# Mutating an antibody against a bacterial ArsR family regulator

The target, a DNA-binding transcriptional regulator of the ArsR family: MTSSEERAGQDAEARADAFFHALADRTRRDILRRVLAGEHSVSTLAERYDMSFAAVQKHVAVLERAGLLTKRRVGRQALATGDVEAVRSMSAMLTELEGIWRGRVARMDDLLAEPSGPAAITEETTTAAPTTEKD

The starting antibody Fv, with heavy-chain and light-chain variable domains: VH: QVQLVQSGAEVKKPGASVKVSCKGSGYTFTDYIMHWVRQAPGQRLEWIGEILPGDGGAKYNQKFKGRVTLTVDISASTAYMELSSLRSEDTAVYYCARGMNKIEPGQIDIWGQGTLVTVSS VL: DVVMTQSPLSLPVTPGEPASISCRSSQSLLYSDGNTGFNWYLQKPGQSPQLLIYGASNRASGVPDRFSGSGSGTDFTLKISRVEAEDVGVYYCMQELLKPLTFGQGTKVEIK

All structures and changes in binding described here were computed, not measured. Numbering is sequential along each chain, rather than following an antibody scheme.

## The site

In the starting model, target Phe53 was surrounded by heavy-chain Ile33, Glu50, Leu52 and Lys59. Light-chain CDR-L3 ran along the target loop from Asp50 to Ser52, forming backbone hydrogen bonds. CDR-L1 faced a charged patch containing target Asp25, Arg28 and Lys58.

## Step 1: heavy-chain D55E and light-chain Y31D

Together, heavy-chain D55E and light-chain Y31D improved predicted binding over the start, and both were kept. In CDR-H2, Asp55 had hydrogen-bonded to target Ser43, and the longer glutamate reached that residue's backbone. In CDR-L1, replacing Tyr31 gave up packing against target Ala55 and Lys58 but put a negative charge near the lysine. Light-chain Asp33 also gained a salt bridge to target Arg28, while hydrogen bonds shifted elsewhere. Better charge matching may have helped, though neither mutation can be credited alone.

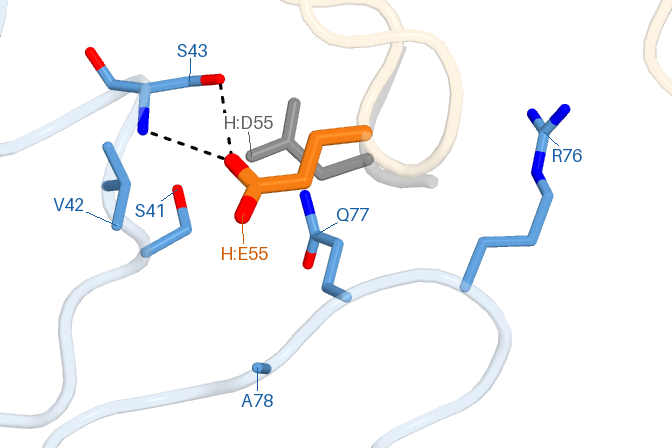
Heavy-chain D55E, with the old side chain gray, the new one orange, and target residues including Ser41, Ser43 and Gln77 blue. These views use one predicted model apiece and draw its polar contacts as dashes; the description keeps to bonds found in a majority of the models.

## Step 2: heavy-chain L52D and G54E

With heavy-chain L52D and G54E, the modelled interface deteriorated sharply. In CDR-H2, Leu52 had rested against target Val42 and Phe53, while Gly54 only grazed target Arg76. The variant could not be placed reliably on the target, so its contacts are unknown. Burying a carboxylate against hydrophobic side chains would plausibly be costly.

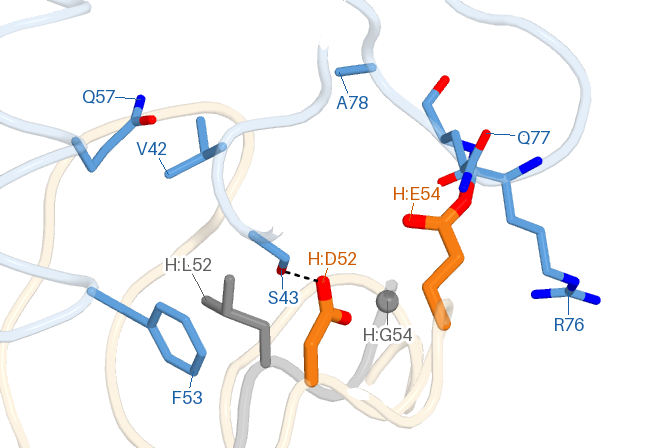
Heavy-chain L52D and G54E, with target Val42, Phe53 and Arg76.

## Step 3: light-chain G37F

Light-chain G37F outperformed the running best in silico and was carried forward. Glycine had made no lasting contact from this CDR-L1 position, whereas phenylalanine lay against target Ala55 and Lys58. The ring probably filled unused space beside the alanine's methyl group and the lysine's hydrocarbon stem. Light-chain Asp33 also gained a salt bridge to target Lys58, and CDR-L3 gained backbone hydrogen bonds to target Asp50 and Ser52.

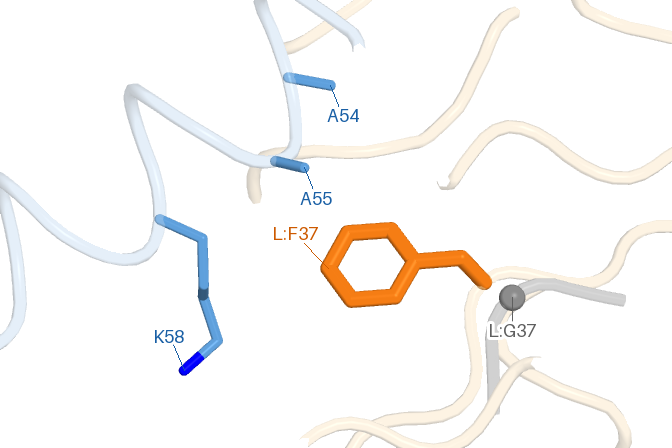
Light-chain G37F, with target Ala54, Ala55 and Lys58.

## Step 4: heavy-chain E50T

Predicted binding was reduced by heavy-chain E50T. Glu50, in CDR-H2, had both touched target Phe53 and hydrogen-bonded to its backbone. Threonine kept the packing but lost the bond, presumably for lack of reach. Hydrogen bonds from heavy-chain Glu55 to target Ser43 and from heavy-chain Lys59 to target Ala46 also disappeared.

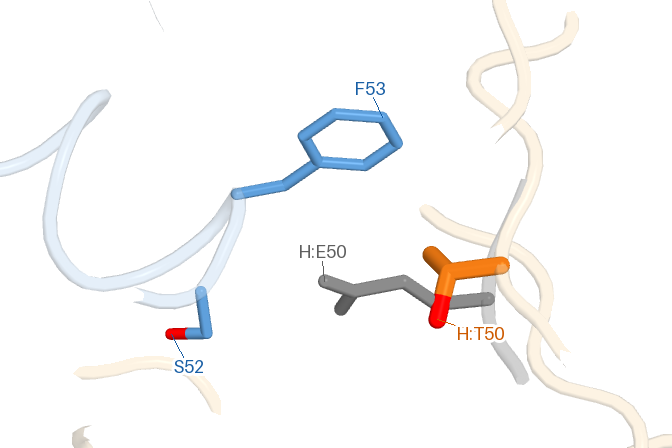
Heavy-chain E50T, with target Ser52 and Phe53.

## Step 5: heavy-chain L52Q

Heavy-chain L52Q underperformed in silico by a wide margin. Glutamine traded leucine's packing against target Val42 and Phe53 for a hydrogen bond to target Ser43. Heavy-chain Glu50 also lost its hold on target Phe53, as did heavy-chain Ile33 on target Ala54. A new polar contact apparently could not replace the hydrophobic fit, a reading consistent with step 2.

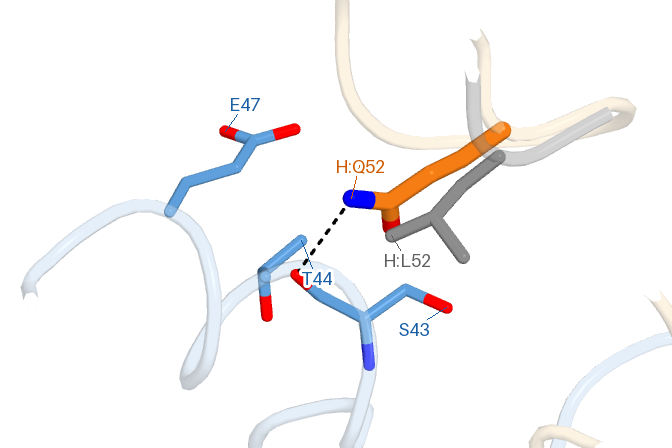
Heavy-chain L52Q, with the old binder laid onto the new pose beside target Ser43, Thr44 and Glu47.

## Step 6: heavy-chain G57P

The modelled interface deteriorated with heavy-chain G57P. Gly57 had only brushed target Ser43 and Phe53. Proline reached target Glu47, but heavy-chain Leu52 came away from target Val42, and heavy-chain Glu55 lost its bond to the target Ser43 backbone. Proline's rigid ring may have disturbed how CDR-H2 sat on the target.

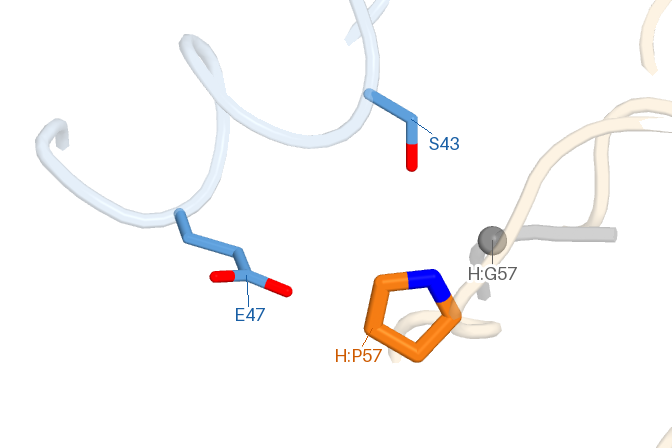
Heavy-chain G57P, with target Ser43 and Glu47.

## Step 7: light-chain N35D

Light-chain N35D improved predicted binding and joined the running best. Asparagine had made only marginal contact with target Lys58, whereas the similarly sized aspartate formed a salt bridge to it. Light-chain Asp31 gained one too. Together with light-chain Asp33, they made an acidic cluster that likely suited the lysine's positive charge.

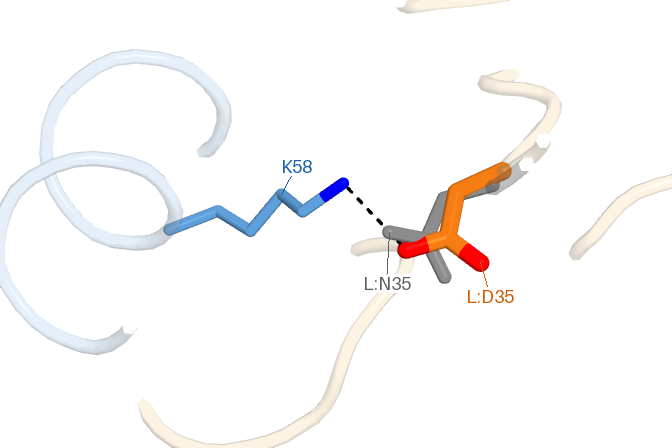
Light-chain N35D, with target Lys58.

## Step 8: heavy-chain G57L

Predicted binding was greatly reduced by heavy-chain G57L. Leucine pressed against target Ser43, which glycine had scarcely touched. Meanwhile, heavy-chain Glu50 lost its bond to the target Phe53 backbone, heavy-chain Leu52 left target Val42, and heavy-chain Glu55 lost a hydrogen bond to target Ser41. The added bulk seems to have displaced its neighbours.

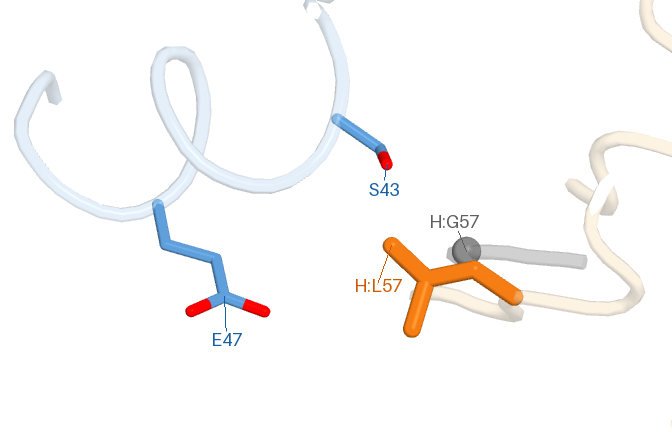
Heavy-chain G57L, with target Ser43 and Glu47.

## Step 9: heavy-chain E104G and light-chain D33N

The pairing of heavy-chain E104G with light-chain D33N underperformed in silico. Position 104, in CDR-H3, had no persistent target contact before or after. Light-chain Asp33 had formed salt bridges to target Arg28 and Lys58 and a hydrogen bond to target His21. Neutral asparagine instead hydrogen-bonded to target Arg28 and touched target Val62, and light-chain Asp31 lost its own salt bridge. The missing light-chain charge is the likelier cause, although glycine could also have loosened CDR-H3.

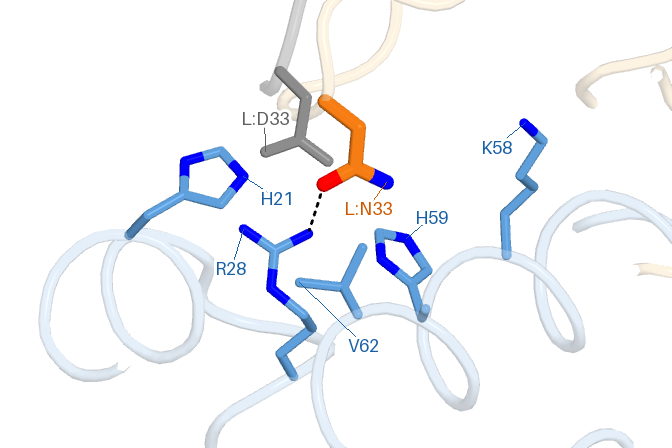
Light-chain D33N, with target His21, Arg28, Lys58 and Val62.

## Step 10: heavy-chain E104V

Heavy-chain E104V left predicted binding essentially unchanged and was not kept. Valine settled against target Lys58, where glutamate had made no stable contact. The extra packing brought no evident benefit, and the contacts do not show why.

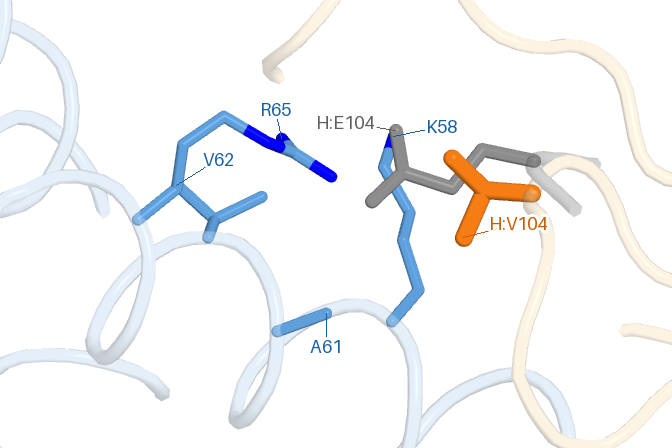
Heavy-chain E104V, with target Lys58, Ala61, Val62 and Arg65.

## Step 11: light-chain S32M and L97Y

Light-chain S32M and L97Y together reduced predicted binding. In CDR-L1, methionine lay against target Ala24 and Asp25 but lacked serine's hydrogen bond to that aspartate. In CDR-L3, tyrosine preserved the backbone bond to target Ser52 and added contact with target Ala55. Removing a hydroxyl partner from a carboxylate may have outweighed the new packing, but neither mutation was tested separately.

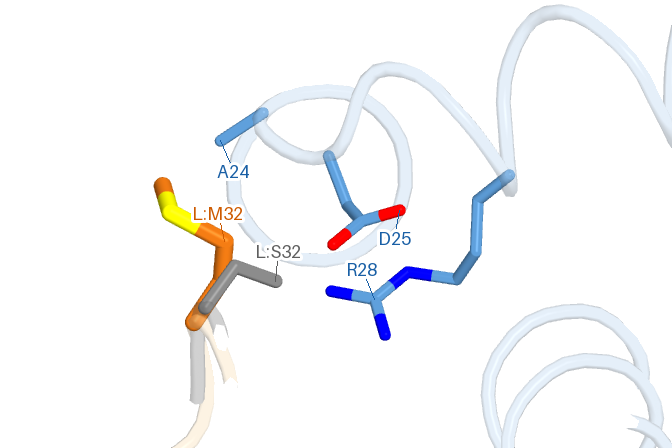
Light-chain S32M, with target Ala24, Asp25 and Arg28.

## Step 12: heavy-chain M100S and light-chain K99I

With heavy-chain M100S and light-chain K99I, the modelled interface improved, and both were retained. In CDR-H3, methionine had only skimmed target Ala54, and serine was similarly peripheral. In CDR-L3, isoleucine kept lysine's backbone bond and packing with target Asp50, while its other contact moved from target Met51 to Ser52. Heavy-chain Lys59 gained hydrogen bonds to the backbone of target Tyr49 and Met51. The benefit may therefore have been indirect, and it cannot be assigned to either mutation.

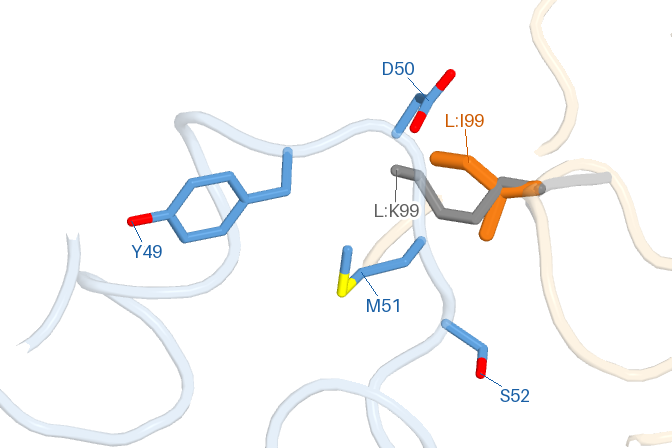
Light-chain K99I, with target Tyr49, Asp50, Met51 and Ser52.

## Step 13: heavy-chain G57A and A58R

Heavy-chain G57A and A58R underperformed the running best in silico. The new Ala57 sat against target Ser43 and Phe53, while Arg58, like its predecessor, hardly reached that phenylalanine. Heavy-chain Ser100 gained a hydrogen bond to target Gln57, but heavy-chain Leu52 again lost target Val42. That loss accompanied every replacement of heavy-chain Gly57, suggesting that even a methyl group was disruptive, though the arginine may have contributed.

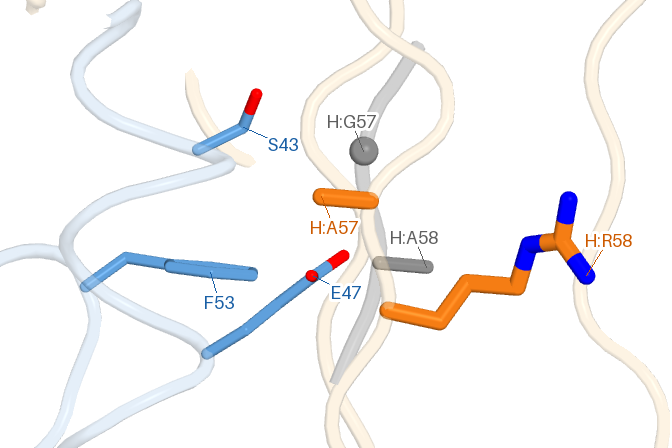
Heavy-chain G57A and A58R, with target Ser43, Glu47 and Phe53.

## Step 14: heavy-chain G54E

Predicted binding was about the same with heavy-chain G54E alone, so the running best stood. Glycine had lightly touched target Arg76 and Gln77. Glutamate formed a salt bridge to target Arg73, perhaps offset by heavy-chain framework Ile74 losing contact with target Arg76. This points to L52D as the main problem in step 2, although the surrounding design had since changed.

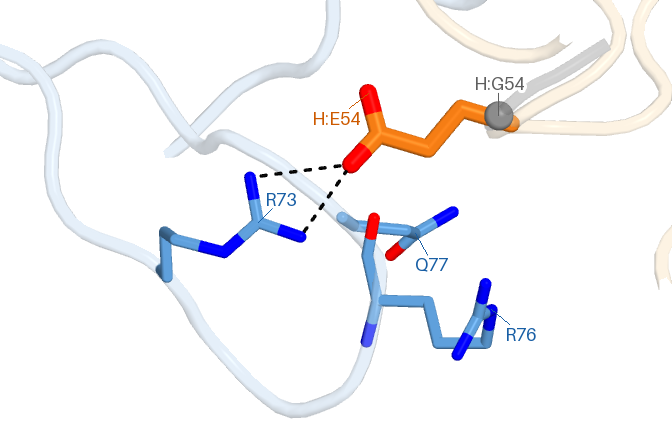
Heavy-chain G54E, with target Arg73, Arg76 and Gln77.

## The resulting design

The best design overall came from step 12: VH: QVQLVQSGAEVKKPGASVKVSCKGSGYTFTDYIMHWVRQAPGQRLEWIGEILPGEGGAKYNQKFKGRVTLTVDISASTAYMELSSLRSEDTAVYYCARGSNKIEPGQIDIWGQGTLVTVSS VL: DVVMTQSPLSLPVTPGEPASISCRSSQSLLDSDGDTFFNWYLQKPGQSPQLLIYGASNRASGVPDRFSGSGSGTDFTLKISRVEAEDVGVYYCMQELLIPLTFGQGTKVEIK

It carried heavy-chain D55E and M100S with light-chain Y31D, N35D, G37F and K99I. It far outperformed the start in silico, and its interface was modelled with confidence.

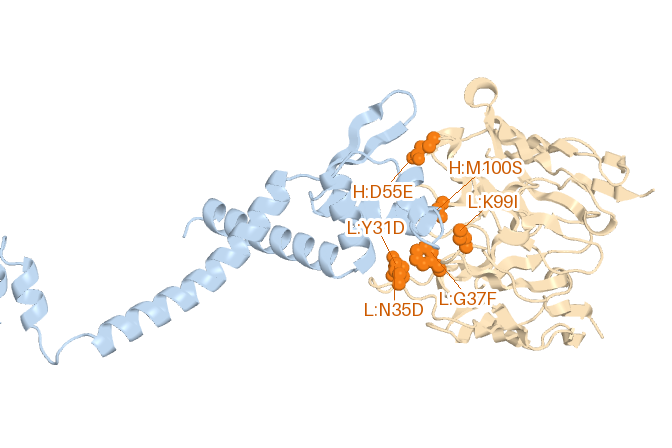
The whole final complex, with the target pale blue, the binder pale orange, and side chains that differ from the start as orange spheres.

## What this target wants from a binder

Around target Val42 and Phe53, the predictions favor hydrophobic leucine at heavy-chain 52, supported by heavy-chain Ile33. They also favor long polar side chains that reach the target backbone, as heavy-chain Glu50, Glu55 and Lys59 did, and glycine at heavy-chain 57.

Facing target Arg28 and Lys58, they favor aspartates at light-chain 31, 33 and 35. Nearby, light-chain Phe37 supplied a nonpolar surface for target Ala55, and light-chain Ser32 a small polar partner for target Asp25. Light-chain 96 to 99 held the target's Asp50 to Ser52 loop through backbone bonds and aliphatic packing.

The models argue against polar replacements at heavy-chain 52, shortening heavy-chain 50, or adding a side chain at heavy-chain 57. Less certainly, because the mutations were paired, they disfavor neutralizing light-chain Asp33 or making light-chain 32 hydrophobic. A new contact should always be weighed against the neighbouring contacts it disturbs.